A binder for the CdiI immunity protein domain-containing protein of Pseudomonas faced a mixed chemical problem. Within one site, acidic and basic side chains lay among leucines, aromatic rings, cysteines and exposed backbone. A partner had to cover the nonpolar surface while compensating polar groups for the water they lost.

The target sequence was: MTIENFPSLLQFLGAYFHEDWMCEFDSADDVVKSFIAESETRVLEKLVKEIDSLLAMKISENETRDFLLKKNGCCYCYWNEWQDGSAWLKHVSVLVSEASNNDV

The starting design, a 90-residue minibinder, was: NLSENERIIRAIMFSRILFVLEAEEPDEETMEIIRAWRRRRDENISEAYGDDEELVEEVLSKYSKEQIIKVMRFLGFADELIDYKLDIFR

This is the structural model for those sequences.
Amino acid sequence: MTIENFPSLLQFLGAYFHEDWMCEFDSADDVVKSFIAESETRVLEKLVKEIDSLLAMKISENETRDFLLKKNGCCYCYWNEWQDGSAWLKHVSVLVSEASNNDV
Amino acid sequence: NLSENERIIRAIMFSRILFVLEAEEPDEETMEIIRAWRRRRDENISEAYGDDEELVEEVLSKYSKEQIIKVMRFLGFADELIDYKLDIFR
Repeated sequence: MTIENFPSLLQFLGAYFHEDWMCEFDSADDVVKSFIAESETRVLEKLVKEIDSLLAMKISENETRDFLLKKNGCCYCYWNEWQDGSAWLKHVSVLVSEASNNDV
Repeated sequence: NLSENERIIRAIMFSRILFVLEAEEPDEETMEIIRAWRRRRDENISEAYGDDEELVEEVLSKYSKEQIIKVMRFLGFADELIDYKLDIFR
């Protein structure tokens, strides 16, 4: 698995879930909502496709955690709130998908 | 050997660490400068430095691990993440 295939995921995680994200936002879902509000529909659709592609690879939780935290710069400790990274990513994909469809 | 994206992320992180270390007496104005950088989200990733190994070596040669950890806490890293993020640079 190479990170070069997920440029929108890098921008989302590395730029929005930075080391001090909890100073800006009250929850991880608020971070996602801010990204949705600041992004064009095309960007949101690309992110959803990338997340769904990653989920389809069915890599282990250890690989998922390394991919999100080390390779994409995520500073959200999602395992404190979600069973695993796949569960959190499915949730994100739903939130972003619903927003791109309900952009009114 | 690290991927290009890993090098970008390391370069961003250590650039911010070094900025705070060089401030000597970092305060709220220092943090506001960093927050302004973070708000330029597209530019941060696209402008990332490619030579993270020299940057990391500079920081580690000039500063103690304790100093680096204190700065990472100032920057906002949860303690749980500090050990994890530093482990990948050994």

All structures and binding outcomes were computational estimates, and none was measured. Each mutant was made from and compared with the reference, meaning the best design up to that point. Replacements were always in the binder.

## Mutant 1

Glu80Met and Leu81Phe altered helix 5. Glu80 had hydrogen-bonded to target Trp79 and Asn80, while Leu81 rested against target Leu69, Cys75 and Cys77. Binding was expected to be far weaker than that of the starting design. No reliable bound arrangement emerged, but lost hydrogen bonds, crowding by the ring, or both were plausible causes.

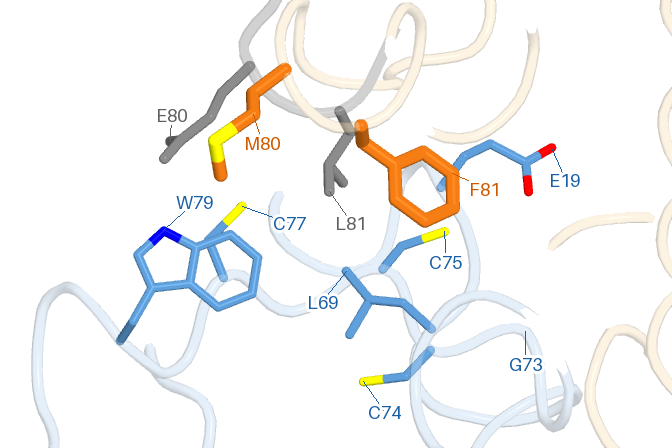
Glu80Met and Leu81Phe are overlaid on the reference pose near target Leu69, Cys75, Cys77 and Trp79, with old side chains gray, new ones orange and target residues blue. Dashes in these pictures mark polar contacts in a single prediction; the text goes by what most predictions agree on, which may be fewer bonds.

## Mutant 2

Asn5Phe and Ile45Thr changed two residues that touched target Leu10, with Ile45 also covering target Gln11 and Gly14. The binder was predicted to hold the target much less firmly and could not be placed with confidence. Threonine may have offered too little nonpolar surface, or phenylalanine too much bulk.

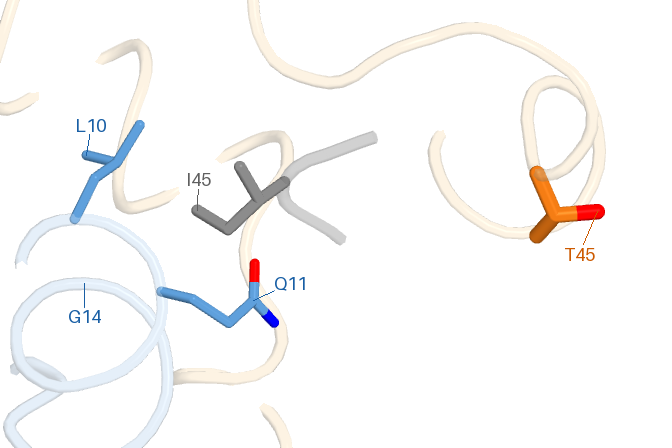
Ile45Thr is overlaid on the reference pose beside target Leu10, Gln11 and Gly14.

## Mutant 3

Arg41His replaced the salt-bridge partner of target Glu24, and Glu80Tyr the hydrogen-bond partner of target Trp79 and Asn80. Against the reference, this was computed to be by far the weaker binder. Its position on the target was uncertain. Histidine, short and mostly neutral, would have been a poor substitute for arginine, although losing the carboxylate at position 80 could have mattered as much.

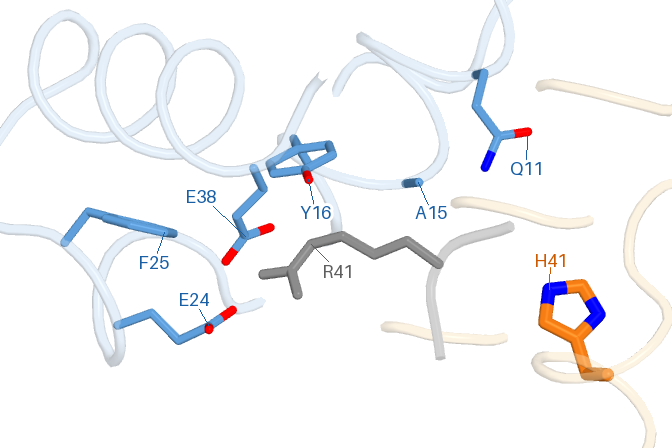
Arg41His is overlaid on the reference pose near target Gln11, Ala15, Tyr16 and Glu24.

## Mutant 4

Arg16Ser and Arg38Tyr replaced two arginines paired with target Glu19, the second also pairing with target Asp20. Modelling indicated severely impaired binding and gave no dependable complex. Removing two positive charges at once probably left this acidic loop poorly complemented.

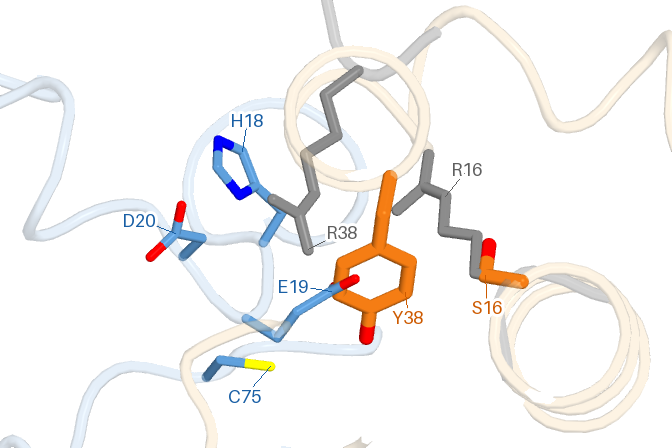
Arg16Ser and Arg38Tyr are overlaid on the reference pose near target His18, Glu19 and Asp20.

## Mutant 5

Tyr84Phe removed a hydroxyl and Ile88Val a single carbon. Both original residues lay against target Lys70, and Tyr84 also touched target Leu69 and hydrogen-bonded to Asp66. In predicted binding, the pair roughly matched the reference and was not retained. Phe84 contacted target Arg65, Leu69 and Lys70, and Val88 still reached Lys70, suggesting that the hydrogen bond was dispensable while packing persisted.

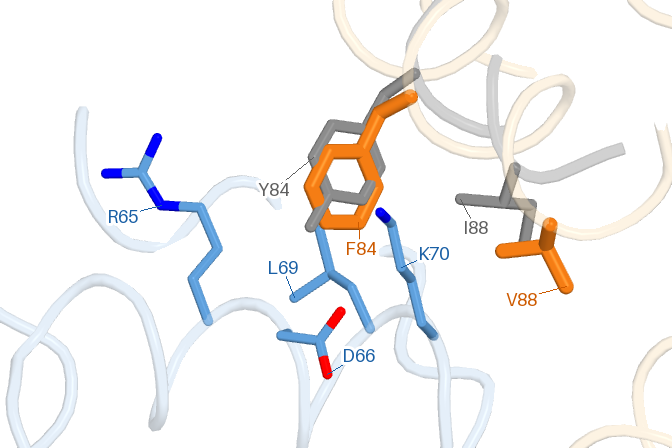
Tyr84Phe and Ile88Val appear with target Arg65, Asp66, Leu69 and Lys70.

## Mutant 6

Phe77Leu changed a loop residue lying against target Glu19, and Glu80Ile changed the glutamate contacting target Cys77, Trp79 and Asn80. The complex was predicted to be much looser, and its geometry was unresolved. Isoleucine could not reproduce glutamate's side-chain hydrogen bonds, and leucine lacked a flat aromatic face; either might explain the loss.

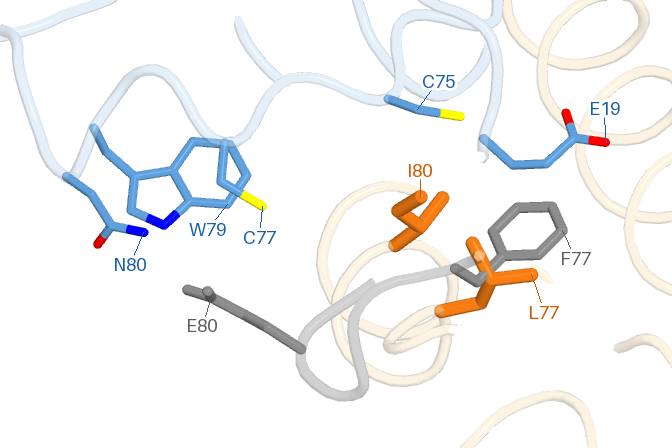
Phe77Leu and Glu80Ile are overlaid on the reference pose near target Glu19, Cys77, Trp79 and Asn80.

## Mutant 7

Asp42Lys reversed the charge of a helix 2 residue that only grazed target Gln11. Tyr84Asp replaced the ring beside target Asp66, Leu69 and Lys70. Binding was expected to be far stronger, and this mutant became the reference.

Lys42 made a backbone hydrogen bond to target Gln11, lay along Ala15 and Tyr16, and took over the salt bridge to target Glu24 from binder Arg41. Asp84 paired with target Arg65. Both new charges thus found opposite ones, a likely source of the gain, though their shares could not be separated.

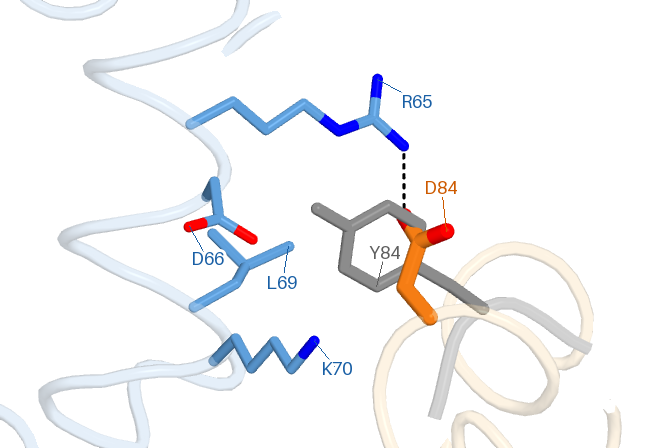
Tyr84Asp appears with target Arg65, Asp66, Leu69 and Lys70.

## Mutant 8

Asn5Glu and Glu6Asp altered helix 1 residues that touched target Leu10 and Lys71, respectively. The modelled binder held the target far less firmly, with no trustworthy placement. A charge beside leucine may have been costly to shield from water, or the shorter aspartate may have reached the lysine poorly.

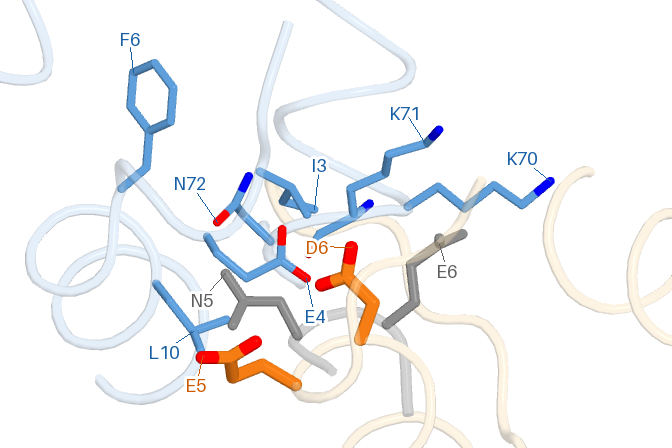
Asn5Glu and Glu6Asp are overlaid on the reference pose near target Phe6, Leu10, Lys71 and Asn72.

## Mutant 9

Leu81Phe enlarged a side chain set among target Leu69, Cys75, Cys77 and Trp79. Arg90Glu changed the terminal residue, which had no lasting contact. Relative to the reference, this was predicted to be a much weaker binder, and its contacts could not be assigned reliably. As in mutant 1, the ring may have fitted poorly, although an effect of the charge reversal was not excluded.

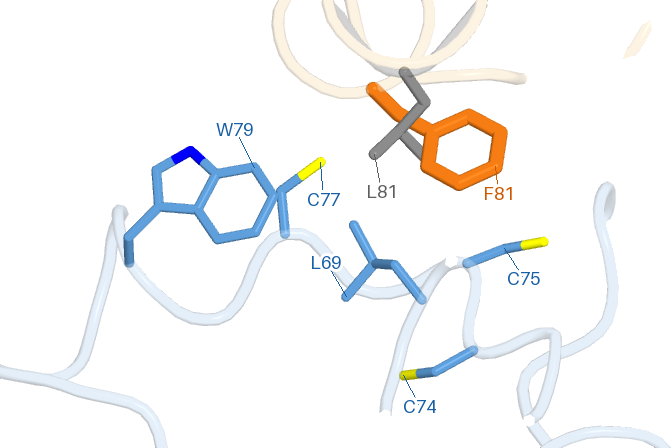
Leu81Phe appears with target Leu69, Cys75, Cys77 and Trp79.

## Mutant 10

Ser3Ala and Glu43Gln changed peripheral residues that merely brushed target Ile3 and Gln11, respectively. The calculation indicated impaired binding. Ala3 had no consistent partner, Gln43 remained marginal, and binder Glu6 gained a salt bridge to target Lys71. These contacts did not explain the decline.

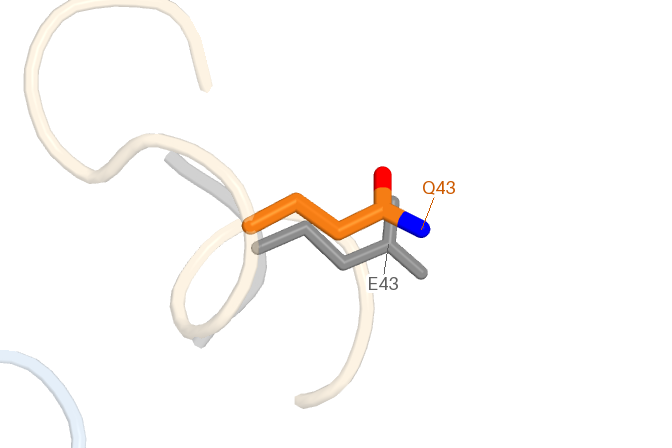
Glu43Gln appears with no target residue close enough to be drawn.

## Mutant 11

Leu75Lys altered a helix 4 residue at the fringe of target Glu19 and Asp20, while Arg90Gln altered the terminus, which lacked a steady partner. In predicted binding, the pair fell far below the reference, and no convincing complex formed. Because so little direct contact was at stake, Leu75 may instead have supported the binder's own fold.

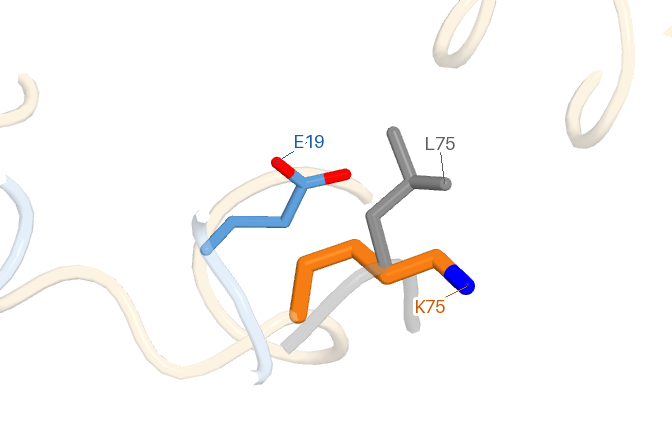
Leu75Lys is overlaid on the reference pose near target Glu19.

## Mutant 12

Phe77Tyr added a hydroxyl to the ring touching target Glu19 and Cys75. Asp84Tyr restored the original residue in place of the partner of target Arg65. The complex was predicted to be tighter, and both replacements were carried forward.

Tyr77 kept the same neighbours, while Tyr84 covered target Leu69 and Lys70 and hydrogen-bonded to the backbone of Asp66. That broader contact may have outweighed the salt bridge. If so, Lys42 was the likelier source of the gain in mutant 7, but neither comparison isolated it.

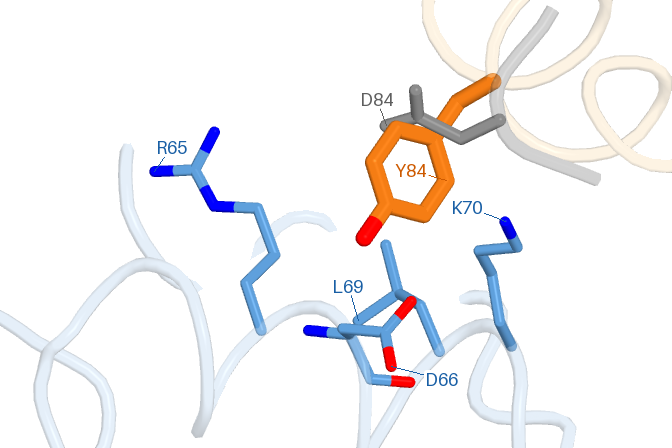
Asp84Tyr appears with target Arg65, Asp66, Leu69 and Lys70.

## Mutant 13

Ile9Val shortened a helix 1 residue touching target Leu10, Asn72 and Gly73, and Val59Ile enlarged a helix 3 residue outside the interface. The binder was computed to hold the target more firmly and became the reference. Val9 retained only target Asn72 and Gly73. Binder Arg16 gained a salt bridge to target Glu19 and binder Arg38 a hydrogen bond to target His18, while binder Glu6 and Arg41 lost some contacts. Either replacement could have subtly reseated the helices.

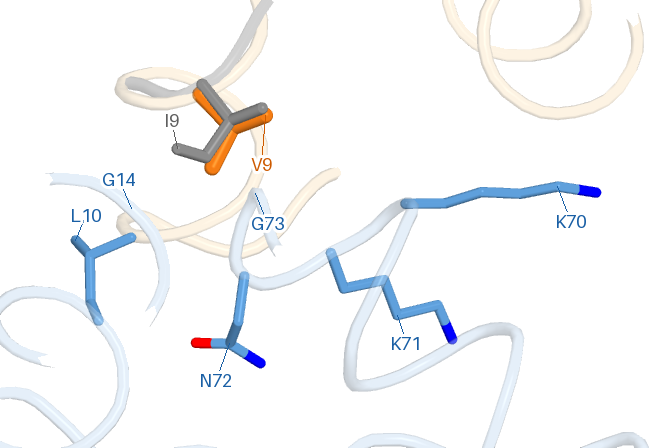
Ile9Val appears with target Leu10, Asn72 and Gly73.

## Mutant 14

Tyr77Gln replaced the ring against target Glu19 and Cys75, and Asp87Glu lengthened the salt-bridge partner of target Lys70. Compared with the reference, this was expected to be a far weaker binder. No bound geometry was secure. As mutant 6 also suggested, position 77 may have needed an aromatic ring, though the longer acid could also have misplaced its charge.

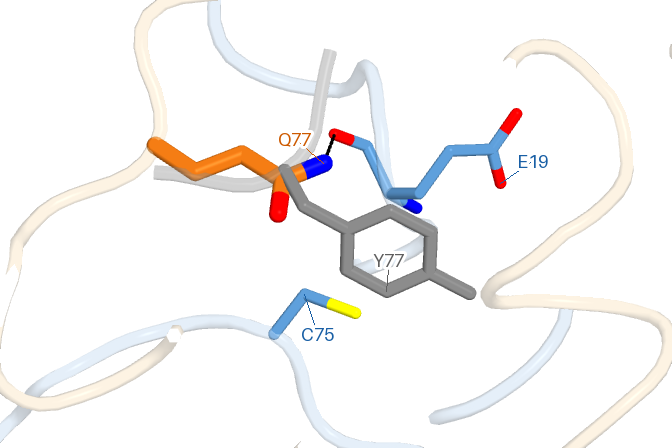
Tyr77Gln appears with target Glu19 and Cys75.

## Mutant 15

Glu6Trp and Leu81Phe introduced rings where glutamate had touched target Lys71 and leucine had touched target Cys75 and Cys77. Modelling indicated greatly impaired binding. Trp6 still met the lysine, but Phe81 scarcely reached target Cys77, and binder Tyr77 and Glu80 lost their cysteine contacts. All three mutants containing Phe81 had fared badly, which suggested a shape mismatch, although it was never tested alone.

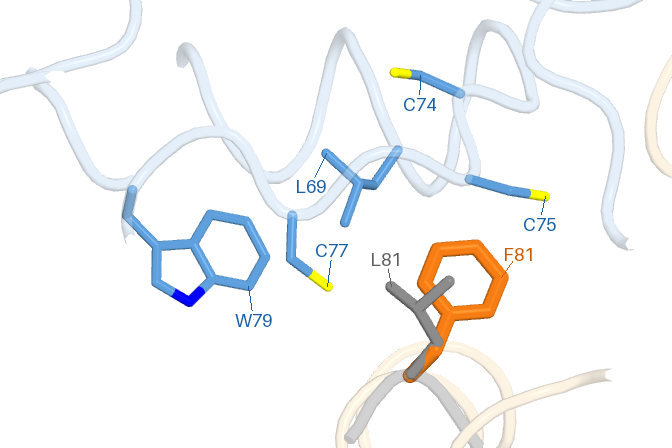
Leu81Phe appears with target Leu69, Cys74, Cys75, Cys77 and Trp79.

## Mutant 16

Lys42Ile replaced the lysine running past target Ala15 and Tyr16 to Glu24, and Ile88Leu reshaped a contact with target Lys70. The pair was predicted to underperform the reference by a wide margin. Leu88 preserved its contact, whereas Ile42 kept only the backbone hydrogen bond to target Gln11. Loss of lysine's reach and charge was therefore the likelier cause.

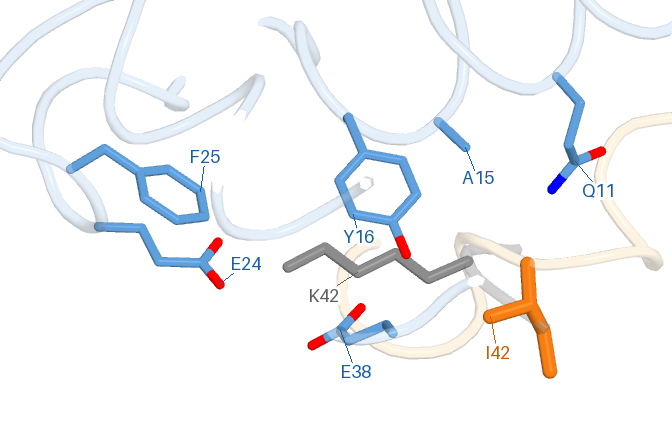
Lys42Ile appears with target Gln11, Ala15, Tyr16 and Glu24.

## Mutant 17

Leu75Arg changed the leucine bordering target Glu19 and Asp20, and Glu80Val the glutamate engaging target Cys77, Trp79 and Asn80. The computed complex was much looser. Arg75 only skimmed target Asp20, and Val80 touched target Trp79 without either former hydrogen bond. Binder Asn5 also lost hydrogen bonds, so the disturbance appeared to spread across the interface.

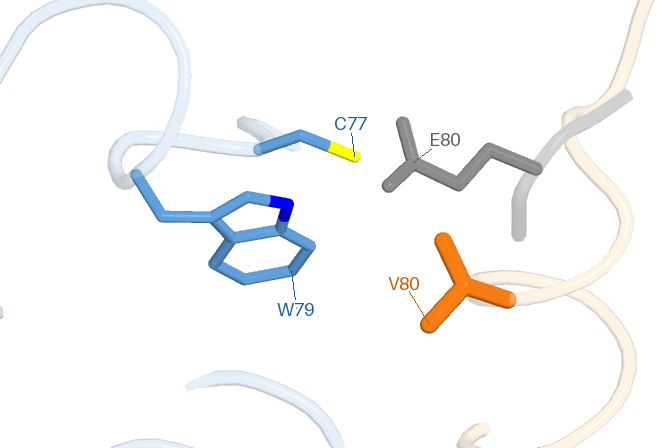
Glu80Val appears near target Cys77 and Trp79, with the reference binder overlaid on the new pose.

## Mutant 18

Val9Ala trimmed the residue against target Asn72 and Gly73, while Lys42Arg exchanged the cation paired with target Glu24. Binding was expected to be on par with the reference, which stayed in place. Ala9 made only glancing contacts, but Arg42 kept the salt bridge and the contacts with target Gln11 and Tyr16. Either long, positive side chain seemed adequate there.

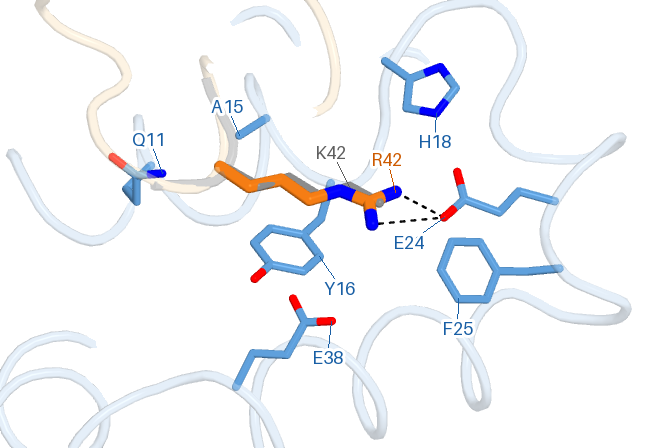
Lys42Arg appears with target Gln11, Ala15, Tyr16 and Glu24.

## Mutant 19

Arg16Gln neutralized a salt-bridge partner of target Glu19, and Val56Lys added a charge on helix 3, where valine had no regular target contact. The binder was predicted to hold the target more firmly, and both replacements were kept.

Gln16 hydrogen-bonded to target Glu19. Binder Arg41 gained a salt bridge to that glutamate and contacts with target Gly14 and Ala15, while binder Arg38 lost its hydrogen bond to target His18 and its salt bridge to Asp20. This exchange of partners may have suited the acidic loop, though Lys56 could have contributed indirectly.

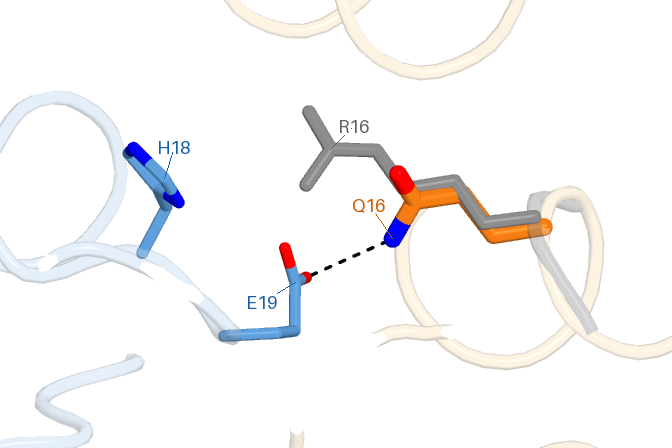
Arg16Gln appears with target His18 and Glu19.

## The resulting design

Mutant 19 was the best design overall, with predicted binding far stronger than at the start. It carried Ile9Val, Arg16Gln, Asp42Lys, Val56Lys, Val59Ile and Phe77Tyr.

Its sequence was: NLSENERIVRAIMFSQILFVLEAEEPDEETMEIIRAWRRRRKENISEAYGDDEELKEEILSKYSKEQIIKVMRFLGYADELIDYKLDIFR

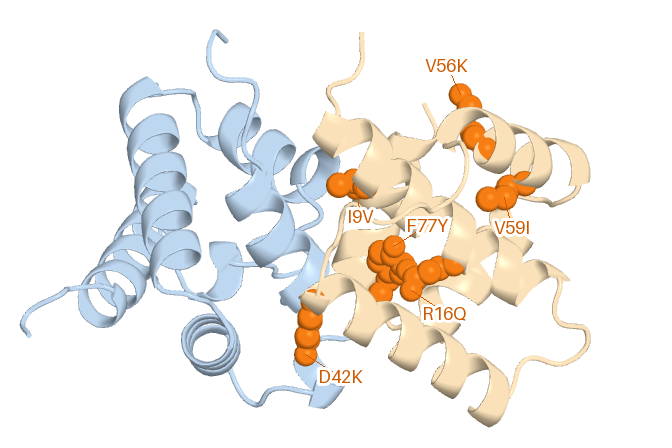
The whole final complex is shown with the target pale blue, the binder pale orange and side chains that differ from the start as orange spheres.

Because replacements came in pairs, preferences at single positions remained inferences. The predictions favored long, positive side chains on helix 2: arginines at 38 and 41 facing target Glu19, and lysine or arginine at 42 reaching target Glu24. With those present, neutral glutamine served at binder position 16. Around target Leu10 and Asn72, they favored keeping binder Asn5 and Ile45, with a small nonpolar residue at 9.

Along the target's cysteine-rich loop and adjoining helices, the predictions favored an aromatic ring at binder position 77, a hydrogen-bonding glutamate at 80 and leucine at 81. Tyrosine or phenylalanine at 84 and a branched nonpolar residue at 88 covered the area around target Lys70, alongside polar contacts from binder Lys85 and Asp87. The predictions weighed against phenylalanine at 81, nonpolar or aromatic residues at 80, a positive charge at 75, and stripping helix 2 of the cations that faced the target's acids.